Residue Changes in a Three-Helix Minibinder Against an AraC Family Regulator

The target is an AraC family transcriptional regulator from Clostridium, possibly a single domain of it.

Target sequence: MLKACNLNKNKFYIKDIRIKKVLKLLKDREEISDTIIDDLAKSVFLSKSRLSHLFKEETNISLNSFIVITKIVKTYDYMLEGKNITDASIKAGFYSPSHFATTNKNMFGISANEIRKDIRVIEI

Starting binder sequence: MLISPVIRILLKIFKRARKKGSGPSDEIIERIRKAVDKTMSPKQAKRMKLAIRVMMILNSIDQ

Every structure described here is a computed model, and every statement about binding rests on how good the modelled interface was predicted to be, not on a measurement; whether any of these designs really binds is unknown.

The first step combined Ile3→Trp/Ile29→His/Arg33→Lys/Met48→Gln. In the parent, Ile3, near the start of binder helix 1, lay against target Ile110, and Met48 in helix 3 lay against target Phe108. Ile29 and Arg33, in helix 2, had no steady contact. Carrying these four mutations, the binder was probably much weaker than the parent, so all were dropped. Trp3 still met Ile110 and Gln48 still met Phe108, but the binder shifted on the target, His29 only grazed Phe12, and Lys33 sat near the like-charged Lys11. That repulsion may have contributed, though the step cannot separate the four changes.

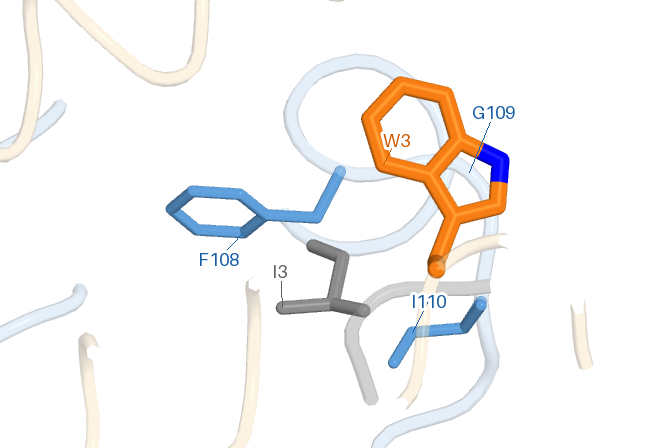
Close-up of Ile3→Trp, with the old side chain in gray, the new one in orange and the target's Phe108, Gly109 and Ile110 in blue. Here and below, any dashes link polar atoms that lie close in one sampled model; some don't hold up in repeat predictions, and the text doesn't count them.

Next came Ile3→Ala/Arg8→Phe, both in helix 1. Ile3 again started against target Ile110, while Arg8 touched Asp118, Val121 and Ile122 and formed a salt bridge with Asp118. In the Ile3→Ala/Arg8→Phe variant, the binder's predicted hold on the target was stronger, and both mutations were kept. Ala3 lost its steady contact, but Phe8 reached Tyr76, Met79, Leu80, Asp118 and Ile119. A plausible reason is that a large nonpolar ring suits this mostly nonpolar patch better than a charged chain does. Nearby, Lys15 took over from Arg18 the salt bridge to target Asp77.

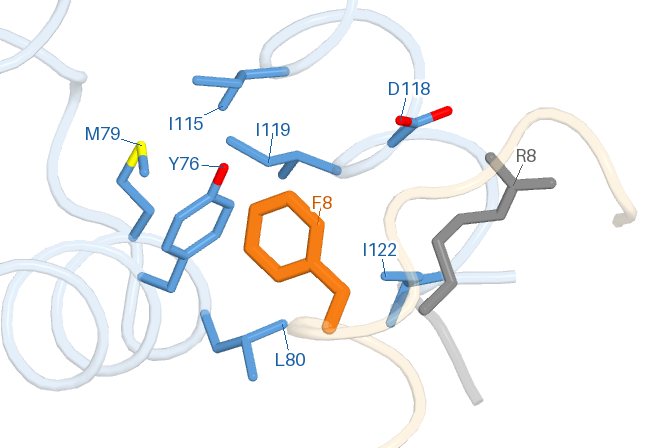
Close-up of Arg8→Phe beside the target's Tyr76, Met79, Leu80, Ile115, Asp118, Ile119 and Ile122.

The following step paired Phe8→Tyr with Leu50→His. Phe8 had the broad contacts just described, and Leu50, in helix 3, rested against target Ile61 and Ile69. Scored Phe8→Tyr/Leu50→His. Predicted verdict: loss. The parent stayed as it was. Tyr8 kept only Leu80, His50 merely brushed Ile61, Ser65 and Ile69, and the binder shifted. Both mutations brought polar groups to nonpolar surroundings, which may be why the pair did poorly, but their shares are unknown.

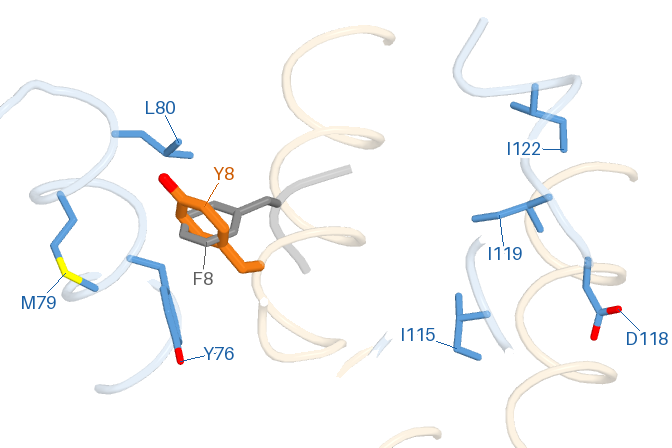
Close-up of Phe8→Tyr beside the target's Tyr76, Met79, Leu80, Ile115, Asp118, Ile119 and Ile122.

Four mutations then arrived together: Arg18→Asp/Ala51→Met/Arg53→Glu/Leu58→Met. Arg18, in helix 1, now lacked a steady contact. In helix 3, Ala51 touched target Phe108, Arg53 touched Ile61, and Leu58 touched Lys27 and Phe66. Evaluated as a set, this binder was predicted to bind more strongly than the parent, and all four were carried forward. Met51 reached Ile69, Ile72, Val73 and Phe108, and Met58 added Leu26 and a backbone hydrogen bond to Lys27. Asp18 touched nothing steadily and Glu53 only grazed Phe12 and Ile61. The longer nonpolar chain at 51 probably helped by covering more nonpolar surface, though no variant isolates it.

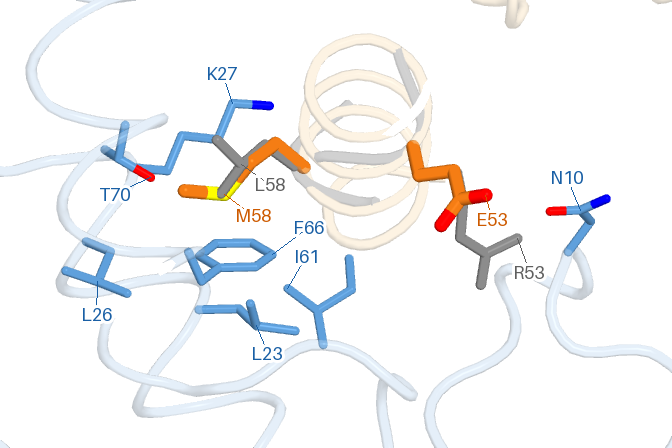
Close-up of Leu58→Met and Arg53→Glu beside the target's Asn10, Leu23, Leu26, Lys27, Ile61, Phe66 and Thr70.

Ile7→Leu/Asp62→Glu followed. Ile7, in helix 1, contacted target Tyr76 and Phe108; Asp62, near the end of helix 3, formed salt bridges with Lys24 and Lys27. The double variant's affinity for the target was estimated to be far lower than that of the parent, and neither mutation was kept. Leu7 exchanged Phe108 for Ile110, and Glu62 barely reached Lys24 despite keeping its negative charge. Pro5, Phe8 and Arg47 each lost a contact as well. These changes do not clearly explain so large a drop.

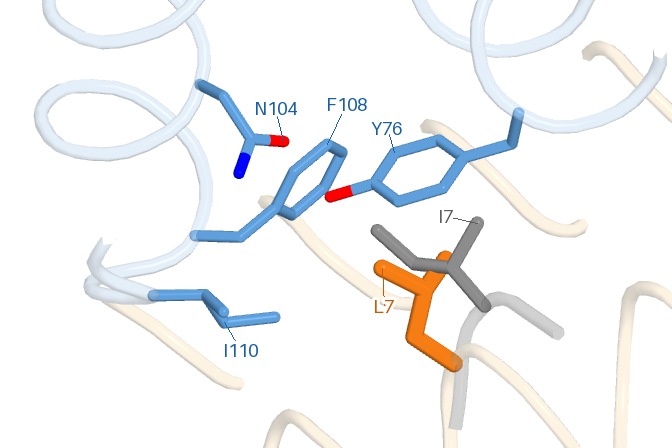
Close-up of Ile7→Leu beside the target's Tyr76, Asn104, Phe108 and Ile110.

In the next step, Lys15→His was joined by Met55→Leu. Lys15, in helix 1, held its salt bridge with target Asp77, while Met55, in helix 3, only skimmed Val73. Carrying Lys15→His/Met55→Leu, the binder was probably no different from the parent, which was retained. His15 made a hydrogen bond to Asp77 instead, and Leu55 lay more firmly against Val73. Keeping a polar partner for Asp77 may explain why little changed.

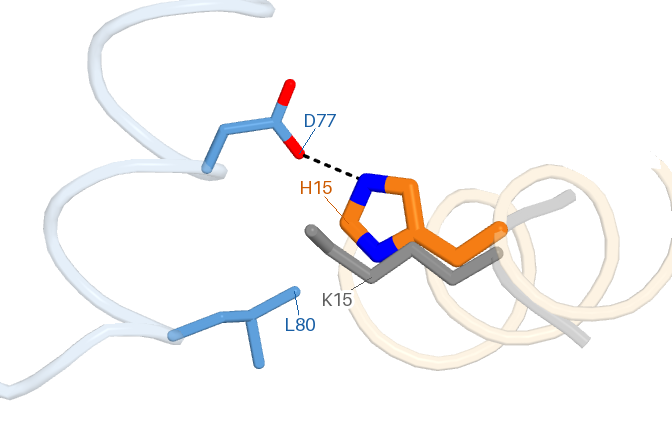
Close-up of Lys15→His beside the target's Asp77 and Leu80.

Leu11→Trp/Ile57→Met came next. Leu11, in the middle of helix 1, touched target Tyr76 and Leu80. Ile57, in helix 3, sat among Phe12, Leu23 and Phe66. In the Leu11→Trp/Ile57→Met variant, the binder's hold on the target was predicted to be much weaker, and both were discarded. Trp11 touched Val73, Tyr76 and Asp77 and gained a hydrogen bond to Asp77, yet Met57 kept only Thr59. The loss of nonpolar contact around position 57 is a likely contributor, but Trp11 was present too.

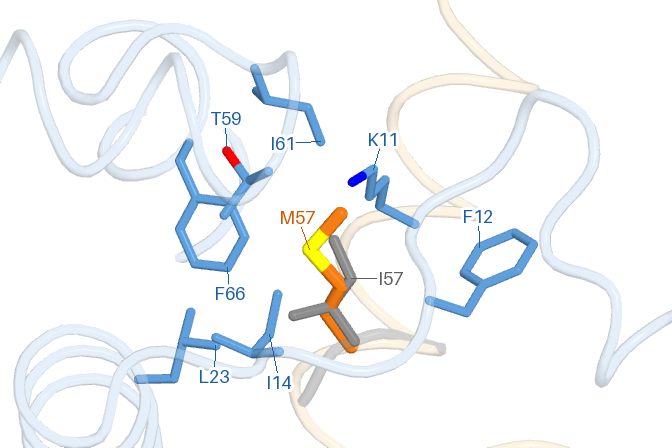
Close-up of Ile57→Met beside the target's Lys11, Phe12, Ile14, Leu23, Thr59, Ile61 and Phe66.

Two helix 1 lysines were then replaced, as Lys12→Met/Lys15→Ala. Lys12 lay along target Leu80 and Ile122, and Lys15 bridged to Asp77. Scored Lys12→Met/Lys15→Ala. Predicted verdict: a large loss. The parent was unchanged. Met12 only brushed Tyr76, Ala15 touched nothing steadily, and the binder shifted, with Ile7 losing both Tyr76 and Phe108. Ala cannot pair with the negative charge of Asp77, which may be part of the cause; the share due to Met12 is unresolved.

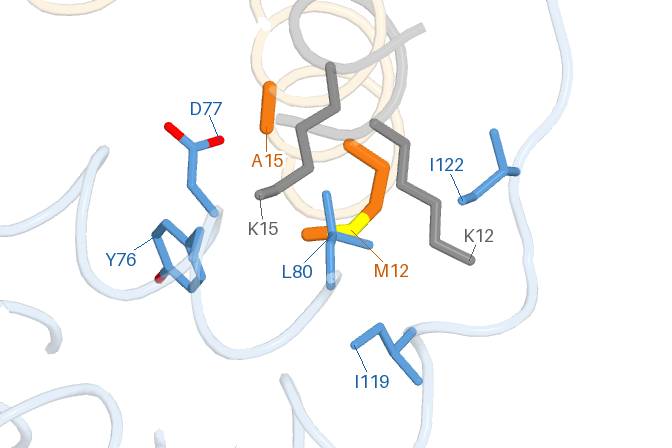
Close-up of Lys12→Met and Lys15→Ala, with the old binder laid onto the new pose, beside the target's Tyr76, Asp77, Leu80, Ile119 and Ile122.

The next pair was Gln44→Trp/Glu53→Arg, both in helix 3. Gln44 touched target Phe108, and Glu53 only grazed Phe12 and Ile61. Evaluated together, these mutations gave a binder predicted to bind about as strongly as the parent, so they were not carried forward. Trp44 spread over Asn106, Met107, Phe108 and Gly109, and the Arg53 side chain made a hydrogen bond to the backbone of Thr59. More contacts brought no predicted gain, and the contacts themselves do not show why.

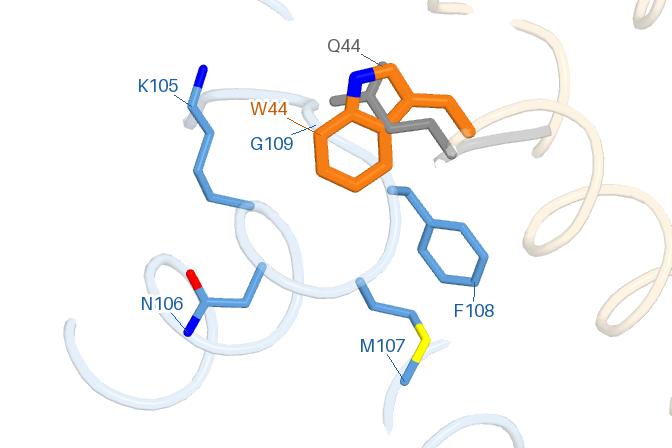
Close-up of Gln44→Trp beside the target's Lys105, Asn106, Met107, Phe108 and Gly109.

Leu2→Ser/Pro5→Met/Ser60→Asn changed both ends of the binder. Leu2, in the leading loop, had no steady contact; Pro5, early in helix 1, touched target Asp118; and the Ser60 side chain, late in helix 3, hydrogen-bonded to the backbone of Phe12. The triple variant's affinity for the target was estimated to be higher than that of the parent, and all three mutations were kept. Ser2 hydrogen-bonded to Asp118. Met5 made a backbone hydrogen bond to Asp118 and met Val121 and Ile122. Asn60 kept its bond and also touched Phe12. Met5's nonpolar chain suits Val121 and Ile122, a likely but unisolated benefit.

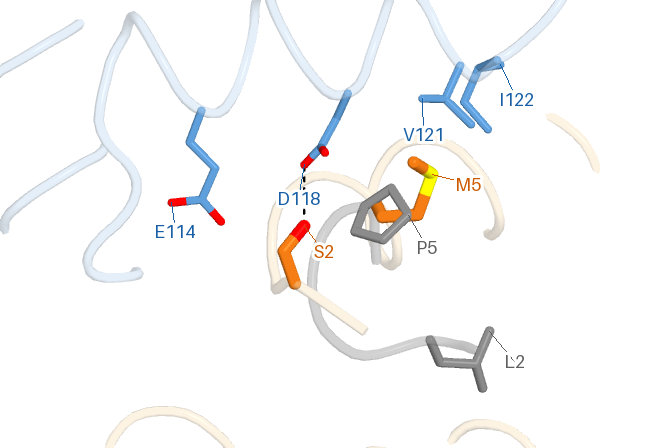
Close-up of Pro5→Met and Leu2→Ser beside the target's Glu114, Asp118, Val121 and Ile122.

Positions 11 and 57 changed again in Leu11→Val/Ile57→Phe. In this parent, Leu11 touched target Tyr76, Asp77 and Leu80, while Ile57 touched Phe12, Ile14, Leu23 and Phe66. Carrying both mutations, the binder was probably stronger than the parent, and both were retained. Val11 kept Asp77 and Leu80. Phe57 met Phe12, Ile14, Thr59, Ile61 and Phe66, an arrangement in which its aromatic ring plausibly suits the two target phenylalanines. Asp18 also gained a salt bridge with Lys27. The credit cannot be divided between the two mutations.

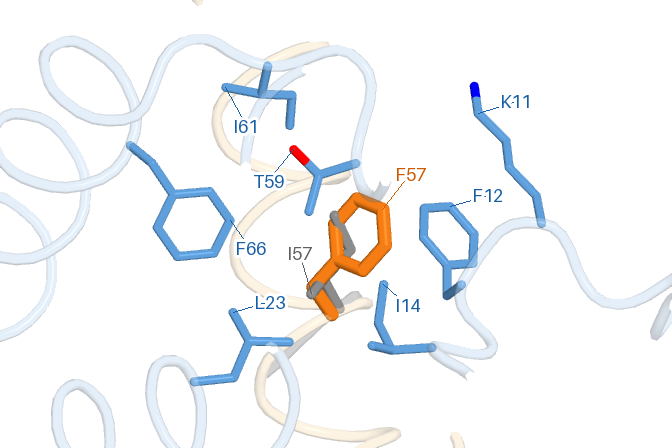
Close-up of Ile57→Phe beside the target's Lys11, Phe12, Ile14, Leu23, Thr59, Ile61 and Phe66.

Ile7→Val/Arg47→Met/Met56→Leu was then tried. Ile7 touched target Tyr76 and Phe108. In helix 3, the Arg47 side chain hydrogen-bonded to the backbone of Asn106 and Met107 and lay against Met107 and Phe108, while Met56 met Phe12. In the triple variant, the binder's hold on the target was predicted to be essentially unchanged, and the parent was kept. Val7 retained only Tyr76, Met47 retained Met107 and Phe108 without the hydrogen bonds, and Leu56 still met Phe12. Preserved nonpolar contact may have offset the lost polar contact at 47.

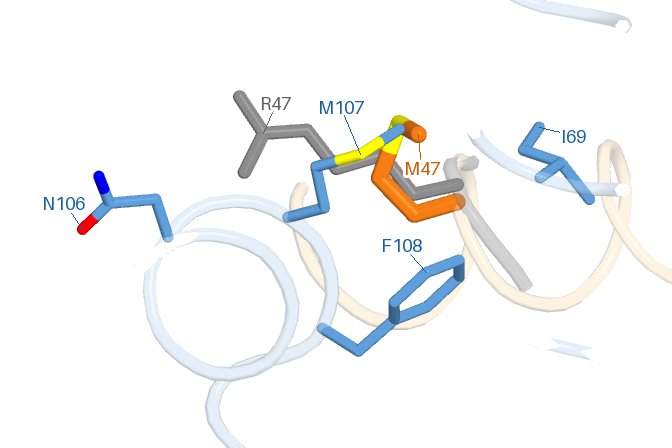
Close-up of Arg47→Met beside the target's Ile69, Asn106, Met107 and Phe108.

Ala3→Val/Ile9→Asp returned to helix 1. Ala3 now touched target Ile110, and Ile9 skimmed Ile122. Scored Ala3→Val/Ile9→Asp. Predicted verdict: loss. Neither was adopted. Val3 still met Ile110, but Asp9 touched nothing steadily, Met5 lost its backbone hydrogen bond to Asp118, and Lys12 lost its contacts with Ile122. A charged residue near nonpolar Ile122 may have been unfavourable, though Val3 cannot be cleared.

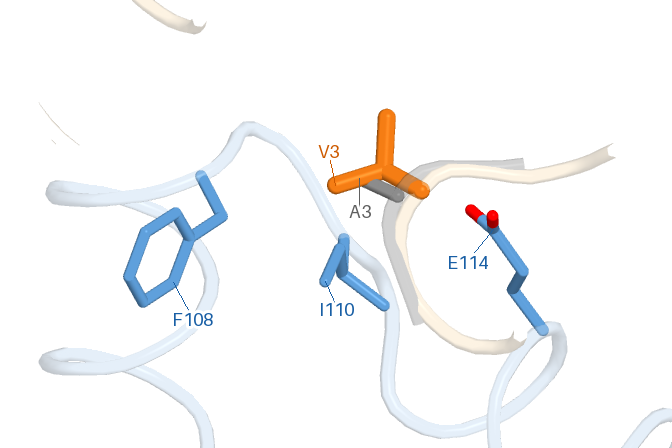
Close-up of Ala3→Val beside the target's Phe108, Ile110 and Glu114.

Ser4→Lys/Glu53→Asp/Phe57→Lys came next. Ser4, in helix 1, touched target Ile110 and hydrogen-bonded to Asp118; Glu53 now had a salt bridge with Lys11 and touched Phe12; Phe57 kept its wide nonpolar contacts. Evaluated as a triple, this binder was predicted to bind more weakly than the parent, which remained in place. Lys4 gained a salt bridge with Asp118, but Asp53 barely touched Ile61 and Lys57 lost Phe12 and Ile14. A charged chain is a poor match for the nonpolar site around 57, a probable but unproven cause.

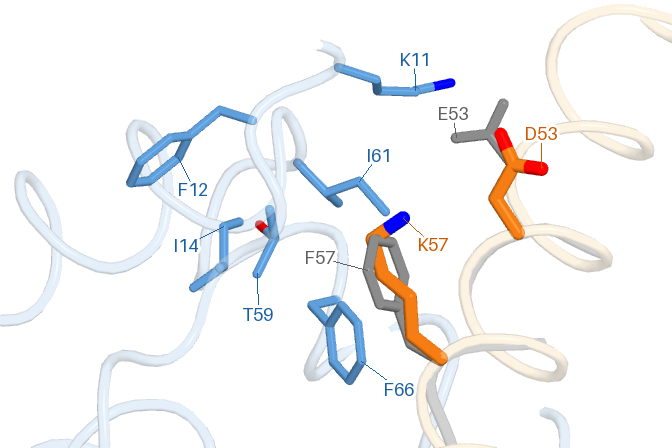
Close-up of Phe57→Lys and Glu53→Asp beside the target's Lys11, Phe12, Ile14, Thr59, Ile61 and Phe66.

In Phe8→Leu/Met56→Gln/Met58→Leu, Phe8 started against a broad patch running from target Tyr76 to Ile122, Met56 against Phe12, and Met58 against Leu26, Lys27, Phe66 and Thr70. The triple variant's affinity was estimated to be close to that of the parent, so nothing was carried forward. Leu8 lost Met79 and Ile115 but kept Tyr76, Leu80, Asp118, Ile119 and Ile122. Gln56 still met Phe12, and Leu58 kept Lys27 and Phe66. Leu8 is also nonpolar, which may be why position 8 tolerated it.

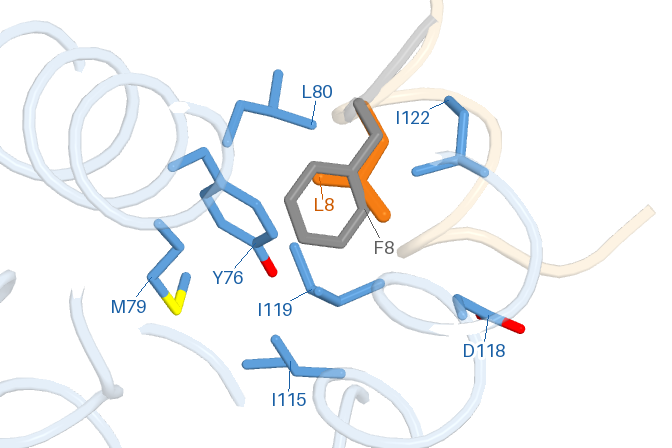
Close-up of Phe8→Leu beside the target's Tyr76, Met79, Leu80, Ile115, Asp118, Ile119 and Ile122.

The next set was Ala3→Thr/Arg47→Phe/Ile61→Val/Asp62→Lys. Ala3 touched target Ile110, Arg47 held the Asn106 to Phe108 stretch, Ile61 in helix 3 touched Lys20 and Leu23, and Asp62 bridged to Lys24 and Lys27. Carrying all four, the binder was probably no different from the parent, which stayed. Thr3 added Phe108 and a backbone hydrogen bond to Glu114, Phe47 kept Met107 and Phe108, and Val61 added Lys24. Lys62 lost every steady contact, as might be expected from placing a positive charge near two lysines, yet the set showed no net cost.

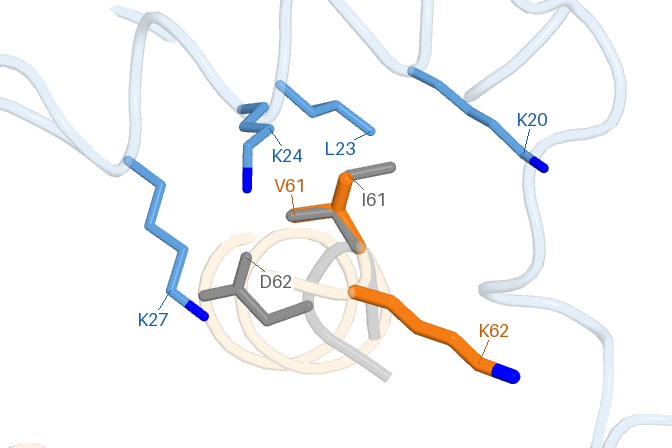
Close-up of Ile61→Val and Asp62→Lys beside the target's Lys20, Leu23, Lys24 and Lys27.

Gln44→Glu/Arg47→Glu/Ile61→Met followed, all in helix 3. The side chains of Gln44 and Arg47 hydrogen-bonded to the target backbone around Asn106 to Phe108, and Ile61 touched Lys20 and Leu23. In this triple variant, the binder's hold on the target was predicted to be far weaker, and the parent was kept. Glu44 had no steady contact, Glu47 only grazed Ile61, and the binder shifted, although Met61 kept its contacts and added Lys24. Losing both the polar and the nonpolar contacts at 44 and 47 is the likeliest reason.

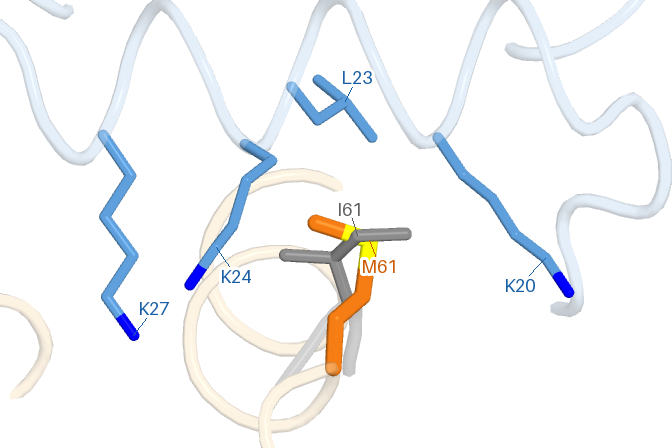
Close-up of Ile61→Met beside the target's Lys20, Leu23, Lys24 and Lys27.

Ile32→Leu/Met51→Leu/Met58→Glu/Asp62→Ser was also evaluated. Ile32, in helix 2, had no steady contact; Met51 touched target Ile69, Ile72, Val73 and Phe108; Met58 and Asp62 had the contacts already described. Scored Ile32→Leu/Met51→Leu/Met58→Glu/Asp62→Ser. Predicted verdict: neutral. The parent was not replaced. Leu51 lost only Ile72, Glu58 kept Lys27 and Phe66 and hydrogen-bonded to Thr70, and Ser62 still touched Lys27. Asn60 lost its hydrogen bonds, so the balance is not obvious from the contacts.

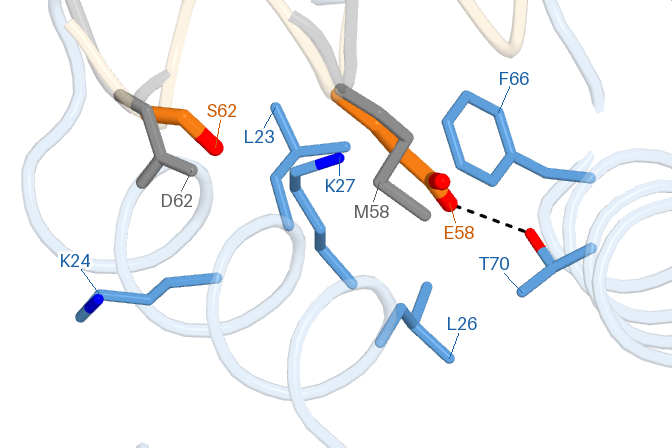
Close-up of Met58→Glu and Asp62→Ser beside the target's Leu23, Lys24, Leu26, Lys27, Phe66 and Thr70.

The best design overall was therefore the one reached with Leu11→Val/Ile57→Phe, and it was predicted to be a far stronger binder than the start.

Final binder sequence: MSASMVIFILVKIFKRADKKGSGPSDEIIERIRKAVDKTMSPKQAKRMKLMIEVMMFMNNIDQ

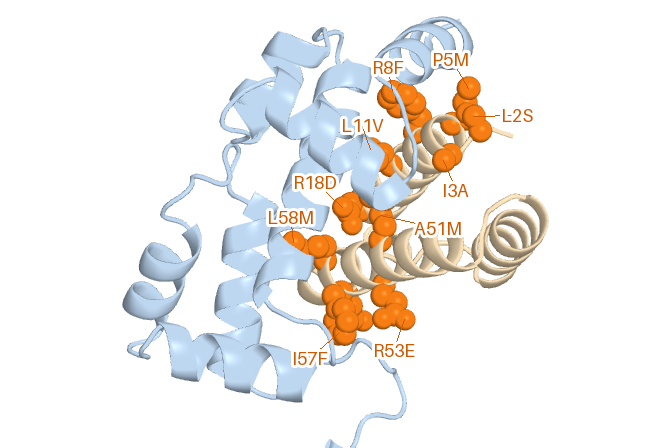
The whole final complex, with the target in pale blue, the binder in pale orange and the side chains that differ from the start as orange spheres.

Taken together, the predictions favor a binder that presents helices 1 and 3 to this target. Position 8 needs a nonpolar side chain: Phe came with a gain and Leu with no change, while the more polar Tyr came with a loss, shared with His50. Position 57 favors Phe among the target's Phe12, Ile14 and Phe66; Met and Lys there both accompanied losses. Met or Leu at 51 covers the nonpolar surface from Ile69 to Phe108, and Met5 suits Val121 and Ile122.

Around this core, position 15 favors a side chain that can pair with target Asp77, such as Lys or His. Position 47 tolerates Arg, Met or Phe, all of which keep contact with Met107 and Phe108. Position 3 seems better small: Ala and Thr fared well, while the larger Trp and Val appeared in losing sets. Position 62 is less demanding than its salt bridges suggest, since Lys and Ser came without a net cost.

What the predictions advise against is charge or added polarity facing the nonpolar patches, and acidic residues together at 44 and 47. Extra contacts alone are no guarantee, as Trp44 and Lys4 showed. Because most mutations were tested in groups, these are leanings to test one at a time, not settled rules.